Sequence replacements in a minibinder against a Paenibacillus prenyltransferase

Target, prenyltransferase from Paenibacillus: MKKLSRSQFEQARQYLYTEARALERALFCYEFESGGEQQVLMELAAYQNSDGGFGNALEPDLRCKESSALATTVALQHLSLLTTSTEKEDMLIRSFEYFANSYKPDINGWEIIPQEADQNPRAIWWNYSPQTETWGNPNAEIVAYLLQYPHLLPEQLKQKTQTLLQDAIEYLRTSCACNEMHELFCYIRLYSVLSDEKQQIISREMNRFVESCVVKEPEQRNGYCAVPLQVVTSPDSSFYSKYEDVIPQDLDQLIDSMNGQGTWEPNWSWGRYEEQWEIAKKEWTGSITLNNLRVLKAFERIDFE

Starting binder: MSKEYAEKQIEDIKLMRKNQGNNYALNYLVRKYKYLKRRGEVTKDEFLEIVEAVFKGVEAPDEYVEEFLRRIR

Modelled complex:
Amino acid sequence: MKKLSRSQFEQARQYLYTEARALERALFCYEFESGGEQQVLMELAAYQNSDGGFGNALEPDLRCKESSALATTVALQHLSLLTTSTEKEDMLIRSFEYFANSYKPDINGWEIIPQEADQNPRAIWWNYSPQTETWGNPNAEIVAYLLQYPHLLPEQLKQKTQTLLQDAIEYLRTSCACNEMHELFCYIRLYSVLSDEKQQIISREMNRFVESCVVKEPEQRNGYCAVPLQVVTSPDSSFYSKYEDVIPQDLDQLIDSMNGQGTWEPNWSWGRYEEQWEIAKKEWTGSITLNNLRVLKAFERIDFE
Amino acid sequence: MSKEYAEKQIEDIKLMRKNQGNNYALNYLVRKYKYLKRRGEVTKDEFLEIVEAVFKGVEAPDEYVEEFLRRIR
Repeated sequence: MKKLSRSQFEQARQYLYTEARALERALFCYEFESGGEQQVLMELAAYQNSDGGFGNALEPDLRCKESSALATTVALQHLSLLTTSTEKEDMLIRSFEYFANSYKPDINGWEIIPQEADQNPRAIWWNYSPQTETWGNPNAEIVAYLLQYPHLLPEQLKQKTQTLLQDAIEYLRTSCACNEMHELFCYIRLYSVLSDEKQQIISREMNRFVESCVVKEPEQRNGYCAVPLQVVTSPDSSFYSKYEDVIPQDLDQLIDSMNGQGTWEPNWSWGRYEEQWEIAKKEWTGSITLNNLRVLKAFERIDFE
Repeated sequence: MSKEYAEKQIEDIKLMRKNQGNNYALNYLVRKYKYLKRRGEVTKDEFLEIVEAVFKGVEAPDEYVEEFLRRIR
């Protein structure tokens, strides 16, 4: 069982301090170095717009100033790691005002990106489309936040929360193709905040979805695909028992795949907007490196000494 | 639809497939077809050529084509 060496950890730390965004540096300090969460909140605030949503390339593949459900859910993922504070709650309240004002009855949910995306550098998969076939992305994840923070919701979202939850369950059971990894990740976020009773109700569907998307055997992992460490990020993960037999080897491989600069890079690229892609790739490298350190720490695979 | 437009679509969607996954591209193709079909801008046979080209060279490409056909029924 390999551990990330102290030297390798210091290389990753050096990248996060000198090359990554101030946001990733603040998160690293908070999670690994006893830093205050106030610095994280300050760095996140730089991405929040006056409408309460998040944009400004918080999601590095979308270099759009305008708010999106995409970037706003990324912000809420970060906020969910923090403790309760007035500043966190103020950011969440504003985020929910954005969701209230951007909700679209016609699709029973939210468009993942705004029309303005087409005027900005971006990955091609963020070209604007007025239709969606994968309702669960971002909608299942947004429902998770509505359930998690009922006391911070504007009235119109409070009134919708239970209906949207029932719709998310019904979609998963009847209409969802259960074959796309990014939709799976949204459903895992929803699943993780449900009561034990609700989890049991959809347990079969969630297991099928995970099995359909996650490539368990290393030799079958071709190209861009979901792998066990993307759904089993700690020993406490809901699907740990399903993948526990490959986790030790996957953690060894994760450590072995660190490059000579002490980072992990995205395994995708835009193929266009190359100047802006180089900026996004650098930002993704910080984000991915931080996330991999979190996973290694959760499995006790870092040698801090 | 013009040949030039179709070739650009195949190129773009292959880029999506390589970088976001086979099923991402499949779901995008289903969405795109339904949109274009409703507007009267494509036939099933025309669009199927795009679907087949996007999955050319992946493992078990016929499975993605079959799933596309099932989803657009």

All structures and all effects of sequence changes described here are computed predictions rather than measurements.

(1) Against the target, the binder mutant Asp12Glu/Asn19Ile/Leu26Trp is predicted to perform worse than the starting design, which remains the baseline. In binder helix 1, Asp12 rests on target Ile124, while Asn19 lies against target Trp125 and Trp268 and hydrogen-bonds to the target backbone at Ser269. Binder Leu26, in helix 2, only grazes target Asn179. The mutant cannot be placed reliably on the target. An isoleucine side chain cannot hydrogen-bond, a plausible but unisolated cause.

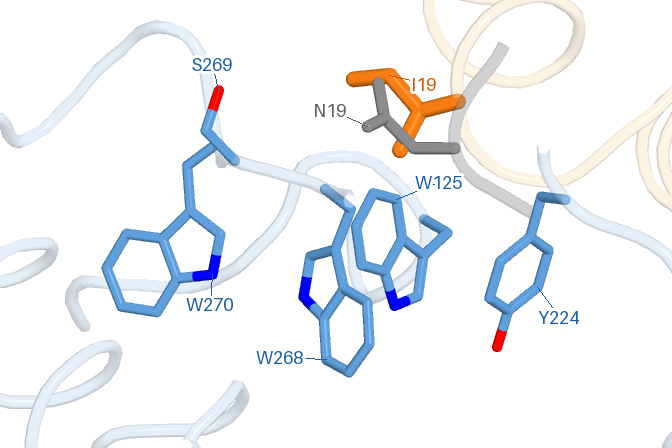
Binder Asn19Ile near target Trp125, Trp268 and Ser269, with the old side chain gray, the new one orange and target residues blue. Here and below, any dashes link polar atoms that lie close in one sampled model; the text counts only contacts that most of the models share.

(2) After Leu15Glu, Asn19Ile and Arg38Leu, the binder shows a predicted loss in affinity relative to the baseline. Binder Leu15, in helix 1, originally covers target Ile124, Trp270 and Gly271, whereas binder Arg38, in helix 2, merely brushes target Gln131. No dependable binding arrangement emerges. Placing a charge on a largely nonpolar patch may compound the loss of binder Asn19.

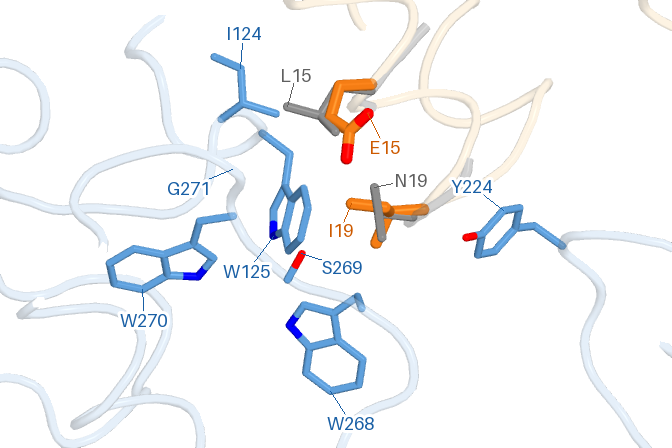
Binder Asn19Ile and Leu15Glu with target Ile124, Trp125, Ser269 and Trp270.

(3) Predicted affinity following Leu26Met, Arg38Gln and Arg71Ala is about unchanged, and the baseline stays. Binder positions 26 and 71 (helix 4) give up glancing contacts around target Asn179, and position 38 trades a light touch on target Gln131 for one on Thr132. These peripheral side chains appear to contribute little.

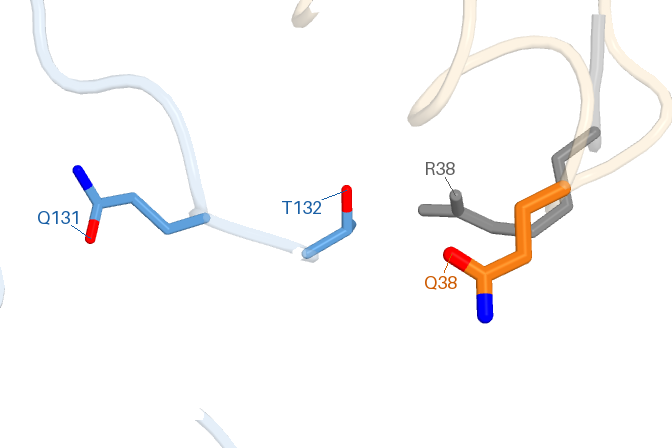
Binder Arg38Gln with target Gln131 and Thr132.

(4) With Met16Leu, Val30Arg and Arg38Leu, the binder is expected to bind less tightly. In the baseline, binder Met16 (helix 1) lies on target Ile124 and Trp125, while binder Val30 (helix 2) has no persistent target partner. The mutant's position is uncertain. Branched leucine may fit differently from flexible methionine, or the bulky new arginine may interfere, but the contacts do not identify a cause.

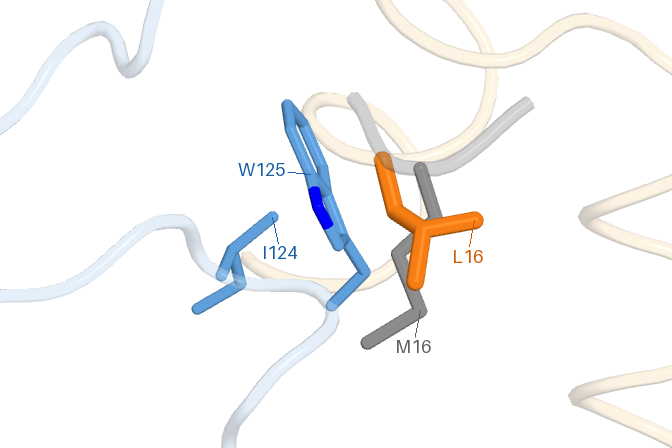
Binder Met16Leu with target Ile124 and Trp125.

(5) The Tyr24Val mutant is computed to perform worse than the baseline. Binder Tyr24, in helix 2, sits against target Trp125 and Glu180 and hydrogen-bonds to the backbone of that tryptophan. With valine, no well-defined complex is obtained. Since this is the only replacement, the interface probably depends on the reach of the aromatic ring, its hydroxyl, or both.

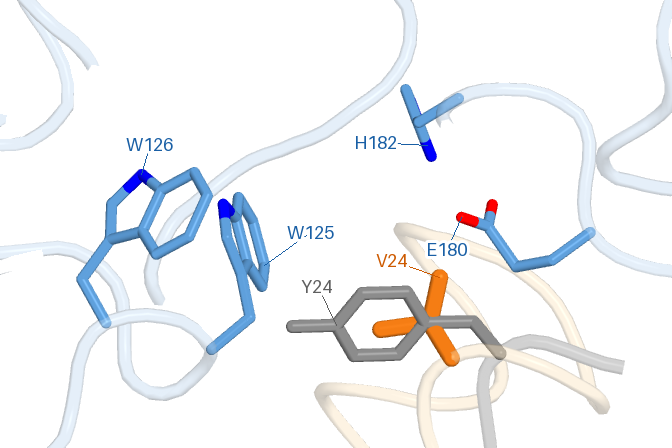
Binder Tyr24Val with target Trp125, Glu180 and His182.

(6) After Asp12Ala, Gln20Met and Lys34His, the binder shows a modelled loss in affinity. In the baseline, binder Gln20 (helix 1) nestles among target Trp125, His182 and Tyr224 and hydrogen-bonds to the histidine, while binder Lys34 (helix 2) forms a salt bridge with target Glu133. The mutant has no reliable placement. Methionine lacks the amide and histidine is mostly neutral, so either polar link may fail, and alanine offers target Ile124 less surface.

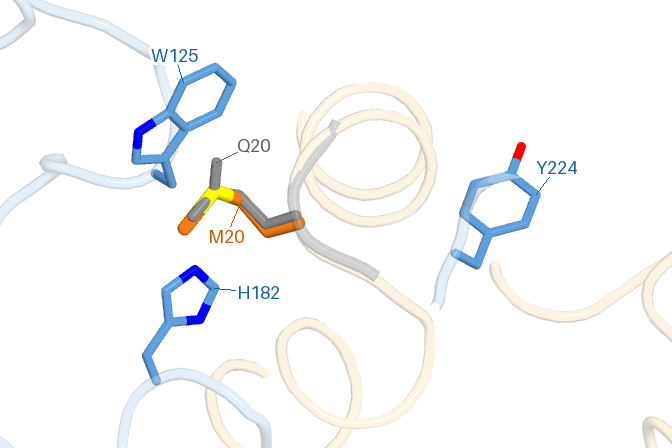
Binder Gln20Met with target Trp125, His182 and Tyr224.

(7) Computed affinity following Glu67Thr turns out higher, and this mutant becomes the baseline. Binder position 67 lies in helix 4 and makes no lasting target contact as either glutamate or threonine. The replacement removes a negative charge, but the contacts do not explain the gain.

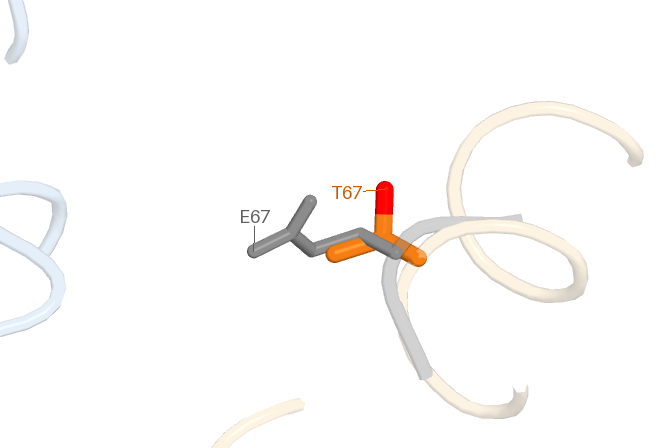
Binder Glu67Thr, with no target residue near enough to draw.

(8) With Met16Gly, Arg31Lys and Lys34Gln, the binder is expected to bind about as tightly, and the baseline is kept. Binder position 16 leaves target Ile124 and Trp125, and position 34 loses its salt bridge to target Glu133. Binder position 31, in helix 2, moves from target Gln131 and Thr132 to target Met42 and Ala45. Because the binder now sits differently, the tie does not show that the lost contacts are dispensable in the original arrangement.

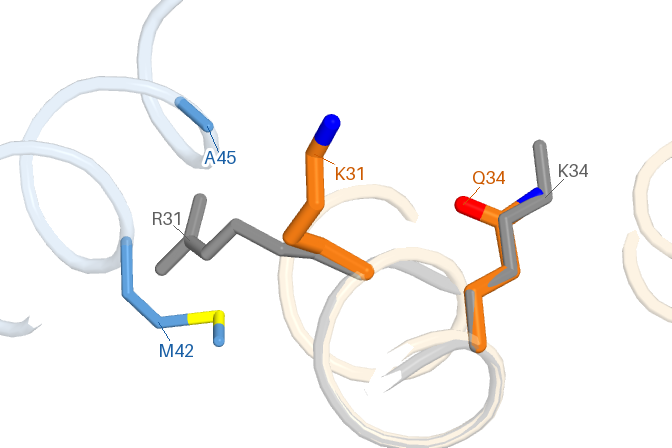
Binder Arg31Lys and Lys34Gln with target Met42 and Ala45, the old binder superimposed on the new pose.

(9) Against the target, the Leu15His/Asn23His/Lys32Arg mutant is predicted to perform far better than the baseline, which it replaces. Binder His15 keeps the leucine's packing and adds hydrogen bonds to the target backbone at Ser269 and Trp270, suggesting that a ring with polar nitrogens suits this loop. In helix 2, binder His23 hydrogen-bonds to target Asn179, whose backbone the asparagine had bound, and extends its packing to target Glu180. Binder Arg32 just reaches target Tyr128 and Ser129, where lysine made no regular contact. Elsewhere, target Arg272 gains a salt bridge with binder Asp12 but lies near the like charge of binder Lys8. Binder Gln20 loses contact with target Tyr224, and binder Asn27 its hydrogen bond to target Asn179. The histidines are plausible contributors, although neither is tested alone.

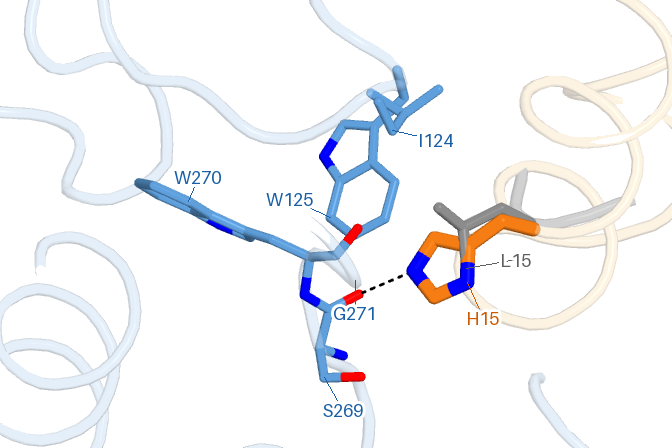
Binder Leu15His with target Ile124, Ser269, Trp270 and Gly271.

(10) After Lys8Glu, His23Asn and Arg31Gln, the binder shows a large predicted loss in affinity. Binder Glu8, in helix 1, removes the like-charge pairing with target Arg272 but finds no stable partner. Binder Asn23 returns to bonding with the backbone of target Asn179. Binder position 31 exchanges packing on target Pro130 and Gln131 for a hydrogen bond to target Thr132 and contact with Glu133. Losing binder His23 or Arg31 may outweigh any electrostatic relief, but the effects are not separated.

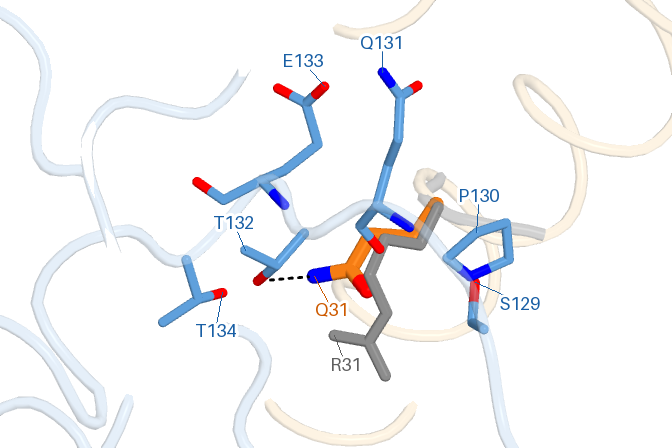
Binder Arg31Gln with the target segment from Ser129 to Thr134.

(11) Modelled affinity following Asp12Asn, Met16Val and Leu29Ala turns out higher, and all three enter the baseline. Binder Asn12 stays on target Ile124 without the salt bridge to target Arg272, and binder Val16 still contacts target Ile124 and Trp125. Binder position 29, in helix 2, remains off the interface. Binder Tyr28 now meets target Ile124 and hydrogen-bonds to its backbone, while binder Tyr24 gains contact with target His182 and loses its hydrogen bond to target Trp125. The smaller side chains may let the helices settle more favorably against the target, though no single replacement can be credited.

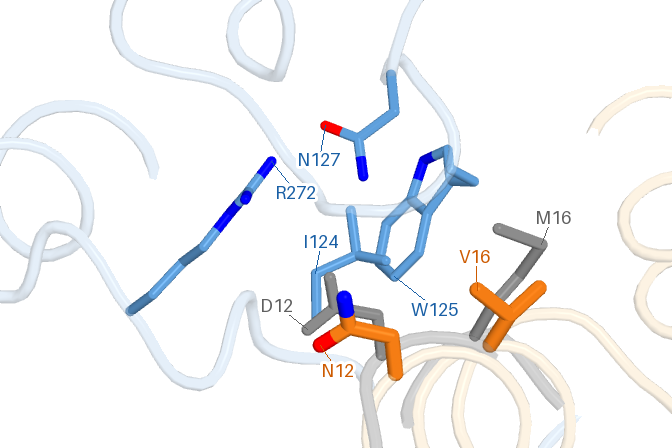
Binder Met16Val and Asp12Asn with target Ile124, Trp125, Asn127 and Arg272.

(12) With Tyr24Val in this new background, the binder is expected to bind less tightly. Valine still touches target Glu180 but no longer reaches target Trp125 or His182. Binder Gln20 also loses its hold on target His182, and binder Tyr28 its hydrogen bond to target Ile124. Since binder Tyr24 already lacks its backbone hydrogen bond in this baseline, the ring's bulk probably matters, both for packing and for positioning its neighbors.

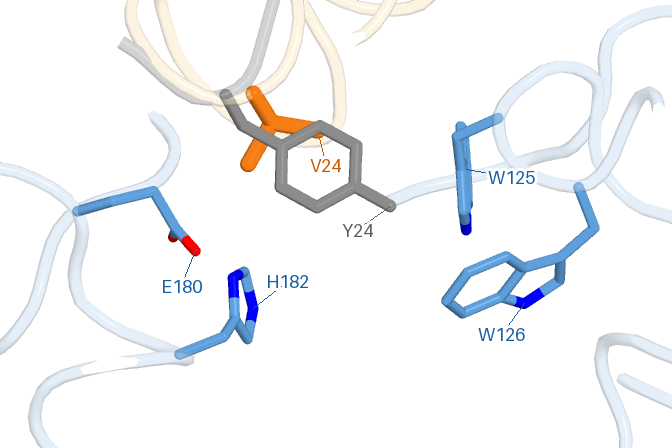
Binder Tyr24Val beside target Trp125, Trp126, Glu180 and His182.

(13) The Lys37His mutant is predicted to perform on par with the baseline and is not carried forward. Neither side chain at this binder helix 2 position engages the target consistently, which fits the neutral result.

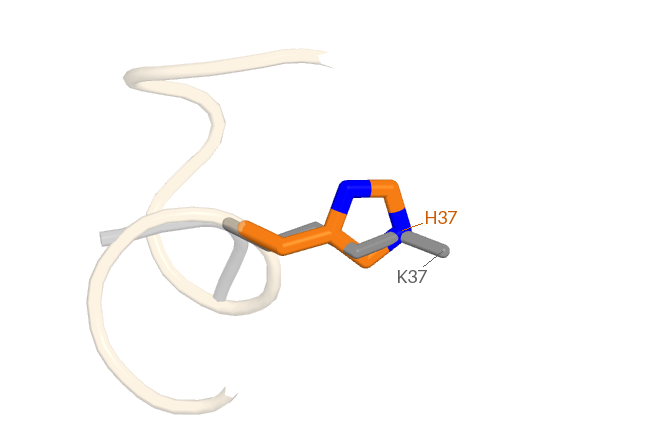
Binder Lys37His, with no target residue within drawing range.

(14) After Asn12Phe, Gly21Ser and Arg31Leu, the binder shows a large computed loss in affinity. In the baseline, binder Arg31 hydrogen-bonds to the backbone of target Trp125 and lies on target Ser129. Binder Asn12 contacts target Ile124, and binder Gly21, in the loop after helix 1, skims target Tyr224. The mutant cannot be positioned with confidence. Leucine cannot supply the arginine's hydrogen bond, but crowding by phenylalanine or a less flexible turn could also contribute.

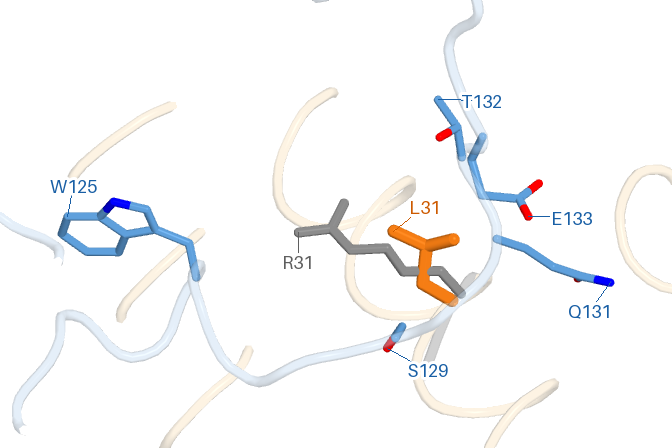
Binder Arg31Leu with target Trp125 and Ser129, the mutant superimposed on the earlier design's pose.

(15) Predicted affinity following Asn19Ser, Asn27Arg and Lys34Arg turns out lower. Binder Ser19 still touches target Trp125 but loses target Trp268 and the backbone bond to target Ser269. Binder Arg27, in helix 2, retains contact with target Thr134 and adds packing on Glu180, a hydrogen bond to Asn179 and a salt bridge to Glu183, all on the target. Binder Arg34 keeps the bridge to target Glu133 and adds a hydrogen bond to target Thr132, while binder Tyr28 loses packing on target Ile124. The new contacts apparently fail to compensate, consistent with a need for binder Asn19.

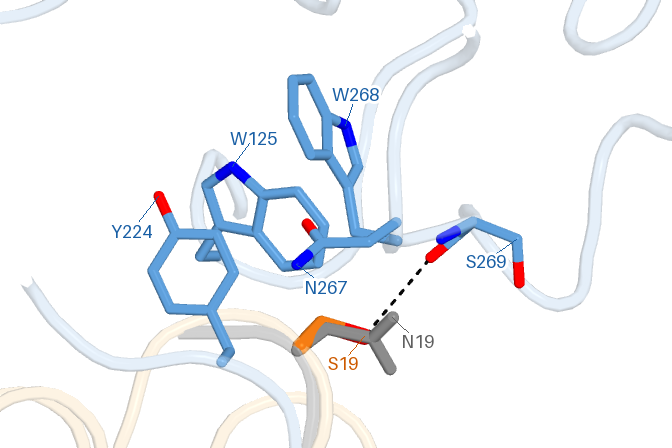
Binder Asn19Ser with target Trp125, Trp268 and Ser269.

(16) With His23Tyr, Tyr24Phe and Arg31Glu, the binder is expected to bind far less tightly. The replacements enlarge the ring facing target Asn179 and Glu180, remove the hydroxyl beside target Trp125 and His182, and reverse the charge of the side chain bonded to the target Trp125 backbone. No trustworthy complex results. Glutamate is ill suited to replace arginine as a hydrogen-bond donor, although the ring changes may share the blame.

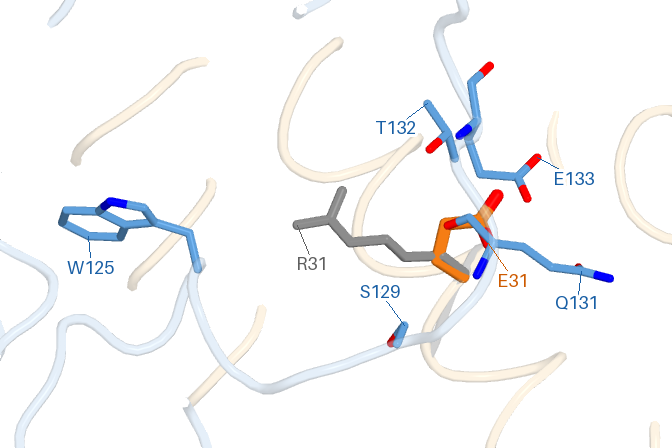
Binder Arg31Glu with target Trp125, Ser129 and Glu133, the mutant superimposed on the earlier design's pose.

The best design overall is mutant 11, which carries Asp12Asn, Leu15His, Met16Val, Asn23His, Leu29Ala, Lys32Arg and Glu67Thr. It is predicted to perform far better than the starting binder, and its interface is modelled with confidence.

Final binder: MSKEYAEKQIENIKHVRKNQGNHYALNYAVRRYKYLKRRGEVTKDEFLEIVEAVFKGVEAPDEYVETFLRRIR

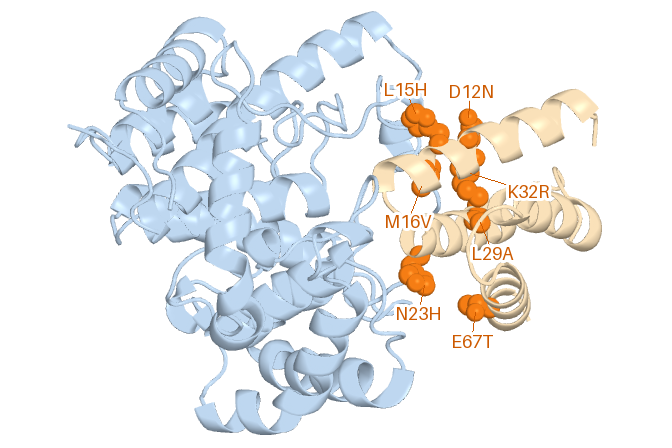
The final complex, with the target pale blue, the binder pale orange and side chains that differ from the start as orange spheres.

The predictions favor a binder whose first two helices cover the target loop around Ile124 and Trp125 while hydrogen-bonding to exposed target backbone. In helix 1, they favor histidine at 15 and asparagine at 19 for the target stretch from Trp268 to Trp270, glutamine at 20 for target His182, and compact asparagine and valine at 12 and 16 against target Ile124.

In helix 2, the clearest preference is for a large aromatic residue, tyrosine, at binder position 24. The favored design also has histidine at 23 for target Asn179, tyrosine at 28 and arginines at 31 and 32 for the target backbone from Ile124 to Tyr128, tyrosine at 35 against target Tyr128 to Pro130, and a positive charge at 34 opposite target Glu133. Threonine at binder position 67 is favored for reasons that remain unclear. Apart from positions 24 and 67, these preferences rest on combined replacements or on modelled contacts alone.

The predictions disfavor valine at binder position 24, along with combinations that replace Asn19, Gln20 or His23, put glutamate at 15, or remove the positive charge at 31. Extra polar contacts do not assure a predicted gain when the central packing and backbone hydrogen bonds are given up.